# Nanobody mutations at the interface with an OmpA family protein

The target is an OmpA family protein from Pseudenhygromyxa sp. WMMC2535.

Target sequence: MQVTAVVVDAGIIEACGIQSNNAYFDYDSAKLDPATRALLSEIADCFDDGPLAGEGLELIGHADPRGSDEYNLELGESRAQSVARVLIANGMSPTHVEVESQGEALAHEDPERWPEDRRVDVRLGS

Starting nanobody, numbered sequentially along the chain: QVQLVESGGGLVQPGGSLRLSCVDSRSSKGIYAKNWYRQAPGKERELVAALVTGDLTKYADSVKGRFTISRDNAKNTVYLQMRDLKPEDTAVYYCNLLLIGRRADNPWGQGTQVTVSS

In silico complex, binder last:
Amino acid sequence: MQVTAVVVDAGIIEACGIQSNNAYFDYDSAKLDPATRALLSEIADCFDDGPLAGEGLELIGHADPRGSDEYNLELGESRAQSVARVLIANGMSPTHVEVESQGEALAHEDPERWPEDRRVDVRLGS
Amino acid sequence: QVQLVESGGGLVQPGGSLRLSCVDSRSSKGIYAKNWYRQAPGKERELVAALVTGDLTKYADSVKGRFTISRDNAKNTVYLQMRDLKPEDTAVYYCNLLLIGRRADNPWGQGTQVTVSS
């Protein structure tokens, strides 16, 4: 199985020189594994005093379609907040991190693709 | 109407203490972070302390060990306990909430003056 817990925008990957691997959240989880936390530490360093210093980033949480819309909005929020906490703990200012949730709004109908829906997108902020 | 109301500022001697309060009259949902900023005359506004969801706190280097941010969710209030105040802490202090969601205007208070003078 392939898992994507954090999907990082290509611009960030290139600017920060990151070799990212994807991991997915479990169905009802916002926990981050150690490899994902290490990736986020590299991103935070890049935005704190590296090539993207002073830039902001946006975190968008997602969920697969099981459960209510409201529950999945909150789950997406929780996932994005978990990513934000790691970034901030590693040096980013809270004001440079925007948190958003799409819940299940962009979820796939095919259950075999639901692991891809359990993710946080990391994008350059506006 | 004003959503965030700061209070607790005033004139204090160096080494003194103050506790600032910020009340959210709308009981906002989806608060990701609760922040205190300050702006001294002729200076840019700076982040002083942040309380991020999951109770992660961050402080500006200039206030670490002297200031403590905290909350009382039942009262929709965030606090800034300031100890060992110095003249360079003189500023208008503002609270701010960061809300989850693109394009949301994050609310700001009108500020409360803190003056540290001998």
């Amino acid at each position: 199985m392939q898992v994507t817990a954090v999907v990082v925008d290509a611009g960030i990957i290139e600017a920060c020189g990151i070799q990212s691997n994807n991991a997915y959240f479990d169905y009802d989880s916002a926990k981050l594994d150690p490899a994902t936390r290490a990736l986020l530490s590299e991103i935070a360093d890049c935005f704190d005093d590296g090539p993207l210093a002073g830039e902001g980033l946006e975190l968008i949480g997602h969920a697969d379609p099981r459960g209510s819309d409201e529950y999945n909005l909150e789950l997406g929020e929780s996932r994005a907040q978990s990513v934000a906490r790691v970034l901030i703990a590693n040096g980013m200012s809270p004001t440079h991190v925007e948190v958003e949730s799409q819940g299940e709004a962009l979820a796939h109908e095919d259950p075999e693709r639901w692991p891809e829906d359990r993710r946080v997108d990391v994008r350059l902020g506006s | 109407q004003v959503q965030l109301v700061e209070s607790g500022g005033g004139l204090v001697q160096p080494g003194g203490s103050l506790r600032l309060s910020c009340v959210d009259s709308r009981s906002s949902k989806g608060i990701y972070a609760k922040n205190w900023y300050r702006q001294a005359p002729g200076k840019e506004r700076e982040l002083v302390a942040a309380l991020v969801t999951g109770d992660l706190t961050k402080y500006a280097d200039s206030v670490k060990g002297r200031f403590t941010i905290s909350r009382d969710n039942a009262k929709n209030t965030v606090y800034l306990q300031m100890r060992d105040l110095k003249p360079e802490d003189t500023a208008v202090y503002y609270c701010n909430l960061l809300l989850i969601g693109r394009r949301a205007d994050n609310p700001w208070g009108q500020g409360t003056q803190v003056t540290v003078s001998s």

All structures here are modeled, and every binding outcome is a prediction drawn from them, not a measurement.

## CDR2 and CDR3 against the target's helix and strand

Step 1 introduces L56Q in CDR2, and predicted binding is weaker. In the parent sequence, the best design so far, L56 rests against R85 and I88 on a target helix. With glutamine, the nanobody cannot be placed reliably, though a polar amide is plausibly a poor replacement for leucine beside the nonpolar target I88.

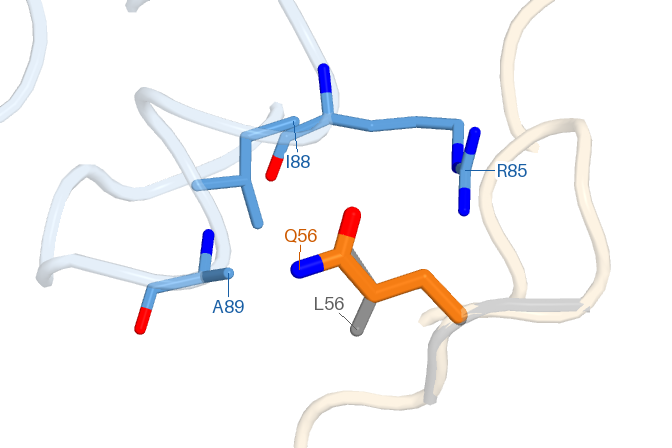
L56Q is overlaid on the parent pose, with the old side chain in gray, the new one in orange and target R85, I88 and A89 in blue. Here and below, any dashes link polar atoms that lie close in one sampled model; the discussion ignores those that don't recur across predictions.

Step 2, I100T in CDR3, leaves predicted binding essentially unchanged, and the parent sequence stays as it is. Like isoleucine, threonine touches target E77, V99 and E100, and it adds hydrogen bonds to target E77 and Q81, while binder T53 loses contact with Q81. The new bonds may only offset the cost of burying a hydroxyl group.

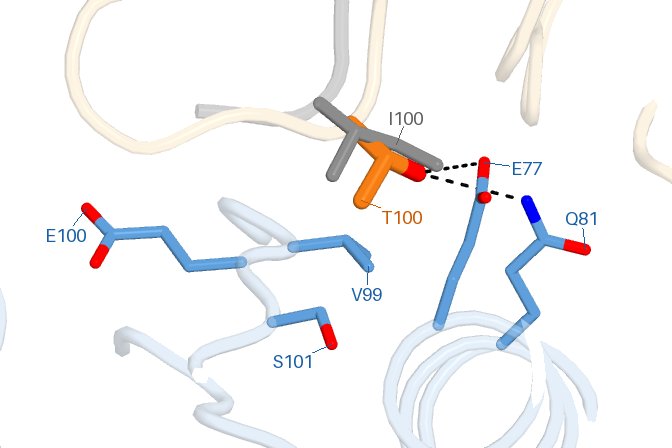
I100T is shown with target E77, Q81, V99, E100 and S101.

In step 3, V52M+I100S gives a predicted loss. Binder V52 in CDR2 originally meets target I88 and P94, while binder I100 lies along the target strand. The variant has no dependable model, so crowding by methionine and lost packing with serine are both possible causes.

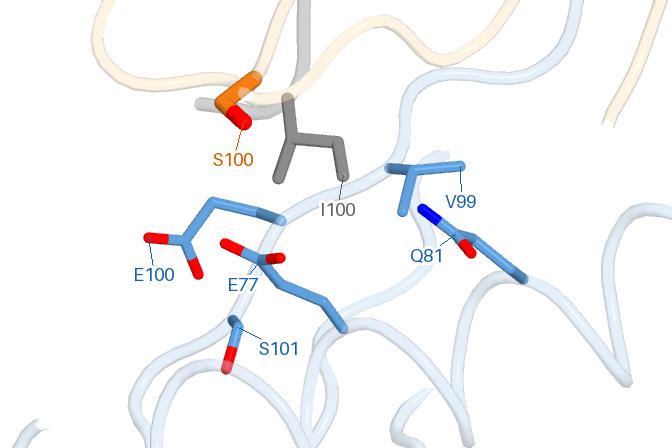
I100S is overlaid on the parent pose near target E77, Q81, V99, E100 and S101.

Step 4 places L98W in CDR3, and predicted affinity falls. The leucine sits against P94 and T95 in a target loop. Tryptophan may be too bulky for that space, although its placement is uncertain.

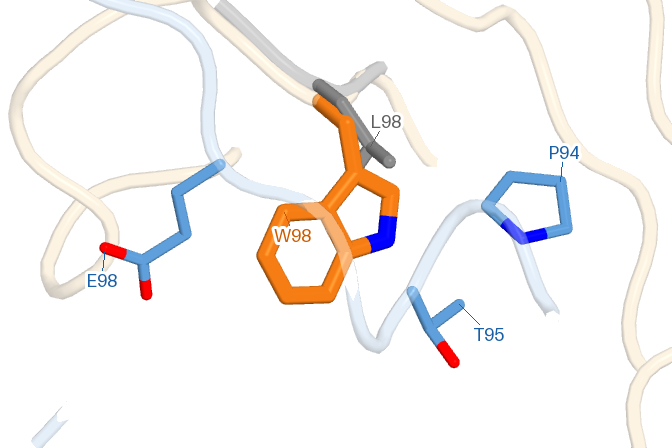
L98W is superimposed on the parent pose beside target P94, T95 and E98.

Step 5, L98I+L99D, is predicted to impair binding. Isoleucine changes the branching of the side chain facing target P94 and T95, while aspartate adds a charge at a CDR3 position with no consistent target contact. No trustworthy pose emerges, and the effects of the two mutations cannot be separated.

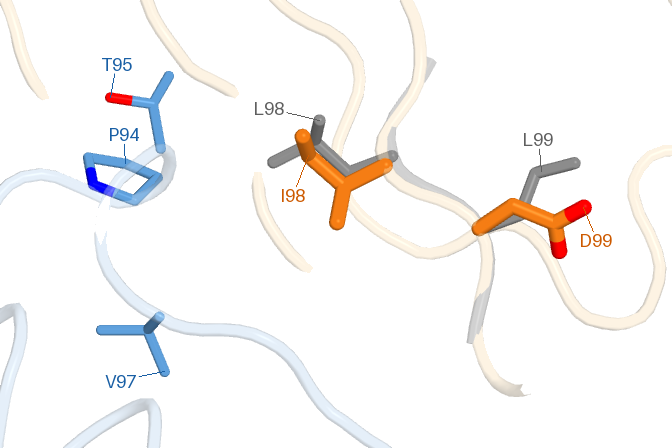
L98I+L99D is overlaid on the parent pose with target P94, T95 and V97.

With T53V in CDR2 at step 6, predicted binding is reduced. The threonine lies against target Q81, and valine keeps its shape but replaces the hydroxyl with a methyl group. This suggests that polarity matters beside the glutamine, though the variant's contacts are unresolved.

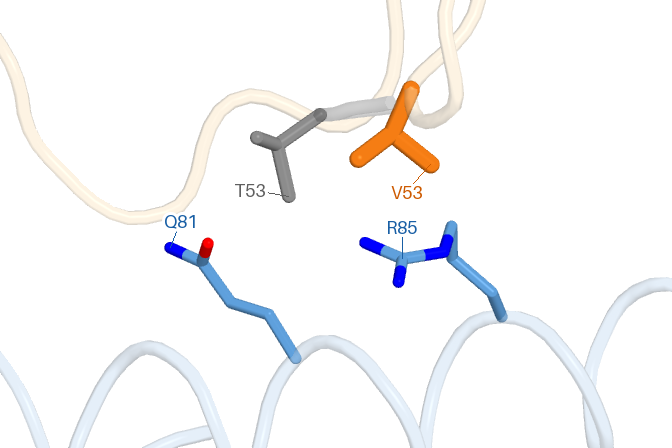
T53V is shown beside target Q81 and R85.

Step 7 combines L56E+R102K, and predicted affinity falls. Binder L56 covers target R85 and I88, whereas R102 in CDR3 has no regular partner. Glutamate could in principle pair with target R85, but the model is too uncertain to show this. Together with step 1, the result suggests that position 56 prefers a nonpolar side chain, although R102K may contribute.

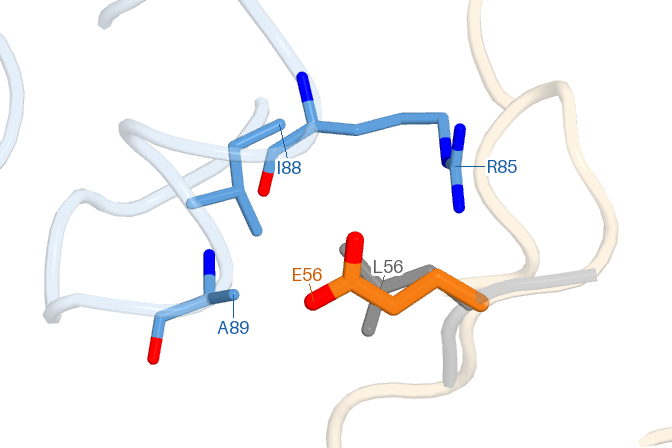
L56E is superimposed on the parent pose near target R85, I88 and A89.

## The surface around target I88 and P94

Step 8 makes K58W in CDR2 and yields a large predicted gain. Lysine touches target I88 and hydrogen-bonds to its backbone. Tryptophan gives up that bond but spreads across target I88, S93 and P94, and binder L47 in the framework now reaches target T95. Binder T53 loses its packing against target Q81, as does binder I100 against target E100. The broad ring probably buries enough nonpolar surface to outweigh these losses, and K58W enters the parent sequence.

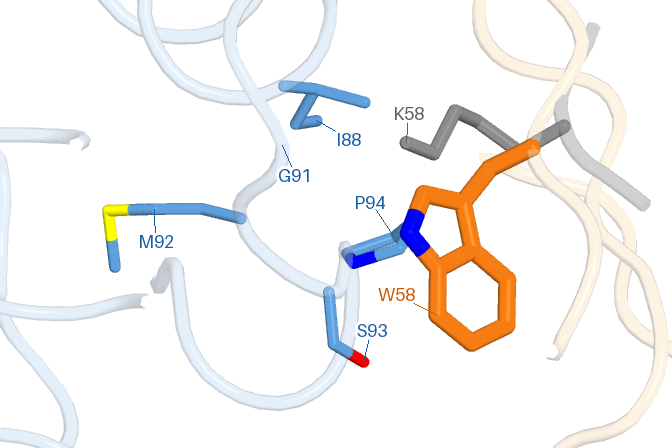
K58W is shown with target I88, G91, M92, S93 and P94.

At step 9, L98V makes predicted binding much weaker. The shorter valine no longer keeps contact with the target loop at P94 and T95. Binder W58 also comes away from target I88, and binder T53 trades a hydrogen bond to target Q81 for simple contact. A new hydrogen bond from binder Y32 to the backbone of target V97 does not compensate. With steps 4 and 5, this suggests that leucine's length and shape both suit the site.

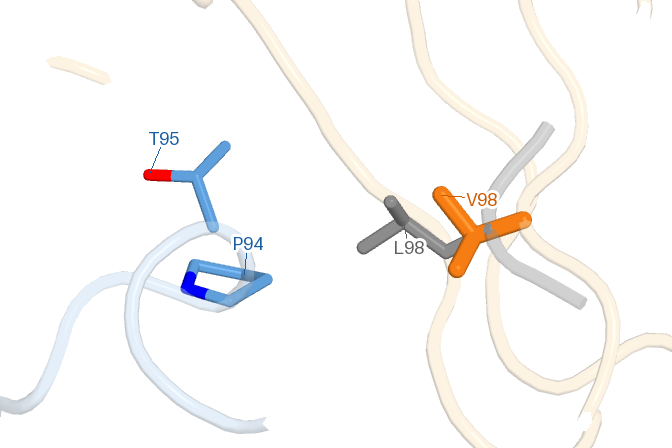
L98V is shown next to target P94 and T95.

Step 10, Y32M+L56M, produces a large predicted loss. In CDR1, Y32 touches target A84 and V99, but methionine retains only V99. At position 56, methionine stays against target R85 and A89 but loses I88, and binder L98 separates from target T95. Flexible methionines may fill these sites less well despite being nonpolar, but neither mutation can be singled out.

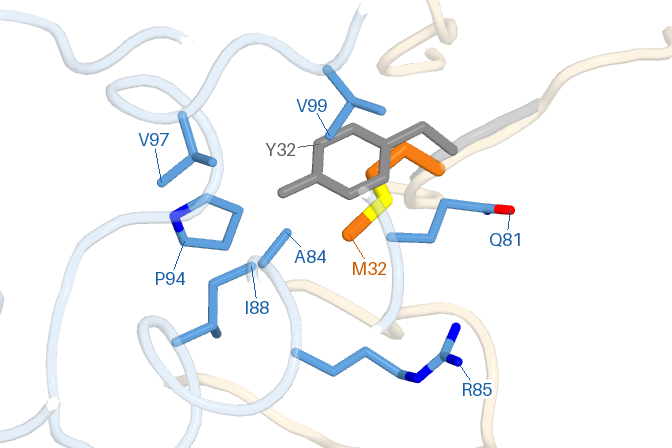
Y32M is shown among target Q81, A84, R85, I88, P94, V97 and V99.

## The helix at target R85 and the adjoining loop and strand

Step 11 introduces G54Q in CDR2, and predicted affinity rises. Glycine only grazes target R85, whereas glutamine settles against it. A long, neutral, polar side chain plausibly adds contact with the arginine while remaining compatible with water. G54Q joins K58W in the parent sequence.

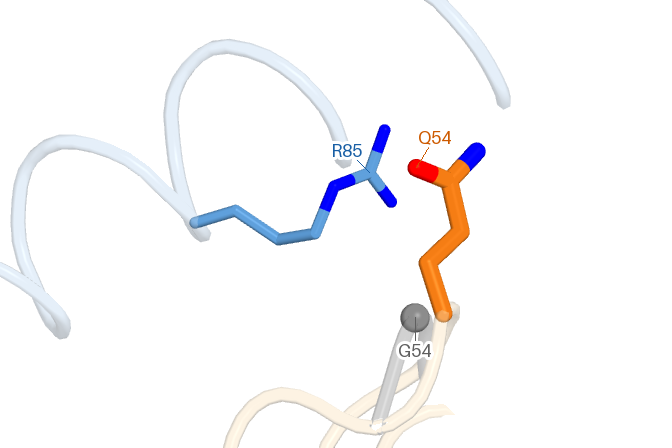
G54Q is shown beside target R85.

Step 12, Y32W+R103H, is predicted to improve binding. Tyrosine at this stage contacts target A84, I88 and V99. Tryptophan leaves A84, keeps the others and extends to target Q81, P94 and V97, spanning helix, loop and strand. In CDR3, histidine gives up the arginine's salt bridge to target E98 and hardly reaches that residue. Binder V52, L98 and I100 lose contact with target P94, T95 and Q81, respectively. The wider aromatic coverage is a plausible source of the predicted gain, but neither mutation is tested alone, and both are carried forward.

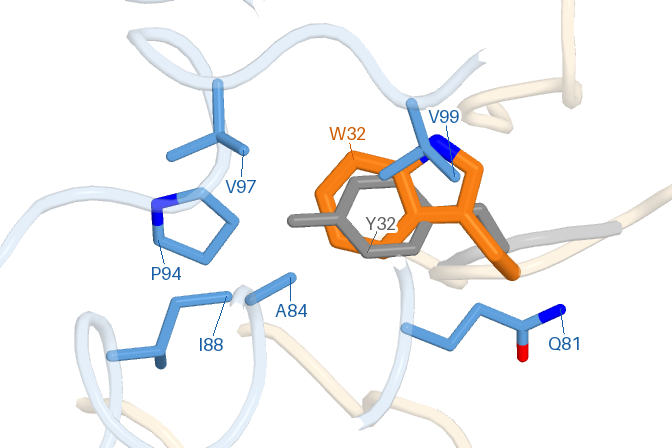
Y32W is shown with target Q81, A84, I88, P94, V97 and V99.

With Q54D in step 13, predicted binding is weaker. Glutamine lies against target R85, but aspartate makes no lasting target contact despite its complementary charge, perhaps because it is too short. Binder T53 loses its hydrogen bond to target Q81 and instead rests against Q81 and R85, while target P94 exchanges its contact with binder W32 for one with V52.

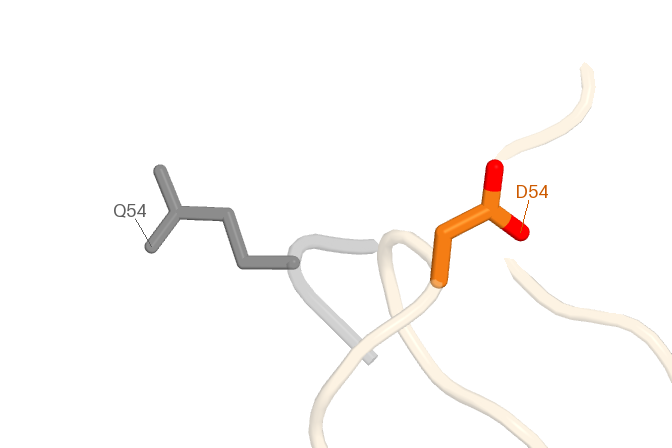
Q54D is shown with the parent nanobody overlaid on the new pose and no target residue near enough to draw.

Step 14, W58K, restores the starting residue, and predicted affinity falls sharply. Tryptophan here covers target I88, S93 and P94 and hydrogen-bonds to the backbone of target G91. Lysine keeps only the I88 contact and bonds to the backbone of target M92. Binder L47 and A50 withdraw from the target loop, and binder T53 loses its hydrogen bond to target Q81. A new salt bridge from binder D55 to target R85 and a contact from binder R102 to target E100 do not make up the difference. This mirrors step 8 and supports the value of a broad ring here.

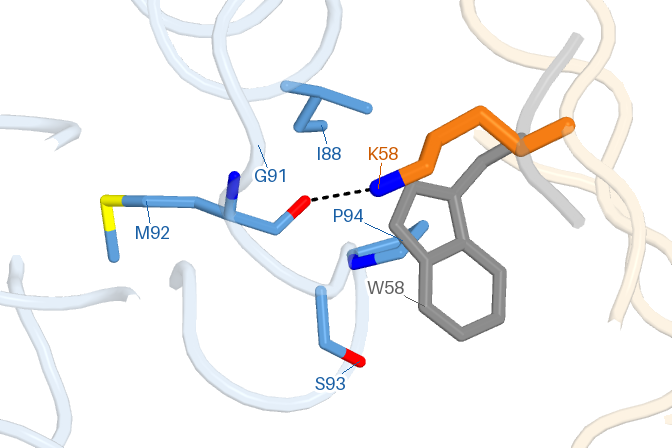
W58K is shown with target I88, G91, M92, S93 and P94.

Step 15 makes Q54Y, and predicted binding is reduced. Tyrosine meets target R85 just as glutamine does, so the contacts do not explain the difference. The parent sequence keeps Q54.

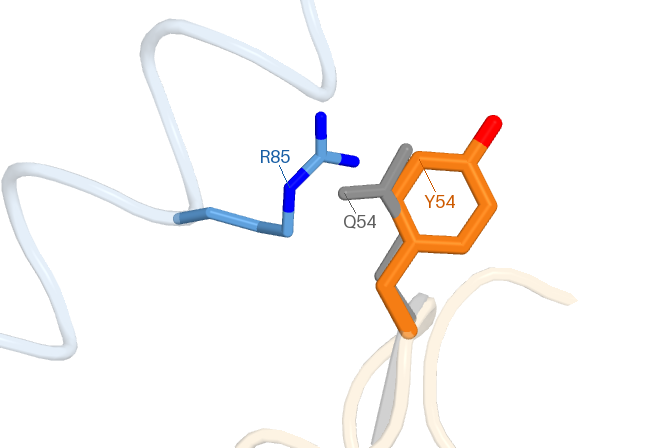
Q54Y is shown beside target R85.

## The whole interface

The best design is the one from step 12, carrying Y32W+G54Q+K58W+R103H. Its predicted binding is much stronger than that of the starting nanobody, and its interface is modeled with confidence.

Final sequence: QVQLVESGGGLVQPGGSLRLSCVDSRSSKGIWAKNWYRQAPGKERELVAALVTQDLTWYADSVKGRFTISRDNAKNTVYLQMRDLKPEDTAVYYCNLLLIGRHADNPWGQGTQVTVSS

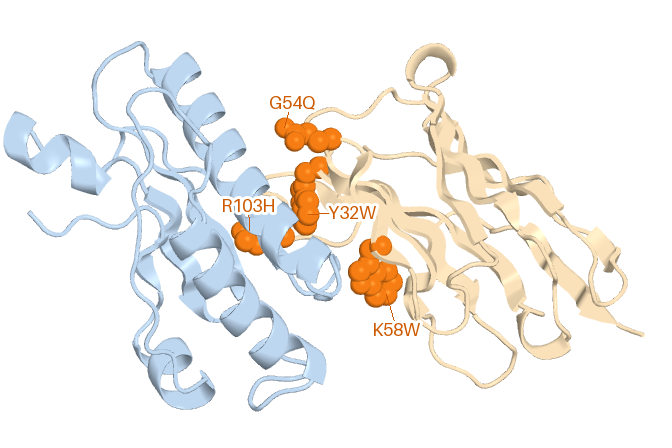
The final complex is shown with the target in pale blue, the nanobody in pale orange and the side chains of Y32W+G54Q+K58W+R103H as orange spheres.

The predictions favor a binder that covers the nonpolar surface around target I88, P94 and V99. Tryptophan at binder position 58 has the clearest support, with a large predicted effect both when added and when removed. Tryptophan at 32 spans the same surface, though it is assessed only together with R103H. Around these rings, the models favor leucine at 56 against the helix and at 98 against target P94. Binder V52 adds contact with target I88, and binder Y37, L47 and A50 line the target loop.

Beside target Q81 and R85, the predictions favor neutral polar side chains: a hydrogen-bonding threonine at binder position 53 and glutamine at 54. Along the strand, binder G101 forms a backbone hydrogen bond with target V99, and binder position 100 accepts isoleucine or threonine about equally.

The predictions argue against lysine at 58, valine or tryptophan at 98, glutamine at 56, valine at 53, and aspartate or tyrosine at 54. The pairs V52M+I100S, L98I+L99D, L56E+R102K and Y32M+L56M are also disfavored. Overall, the models appear to reward close-fitting aromatic and aliphatic side chains on this surface more than added charge pairs or hydrogen bonds.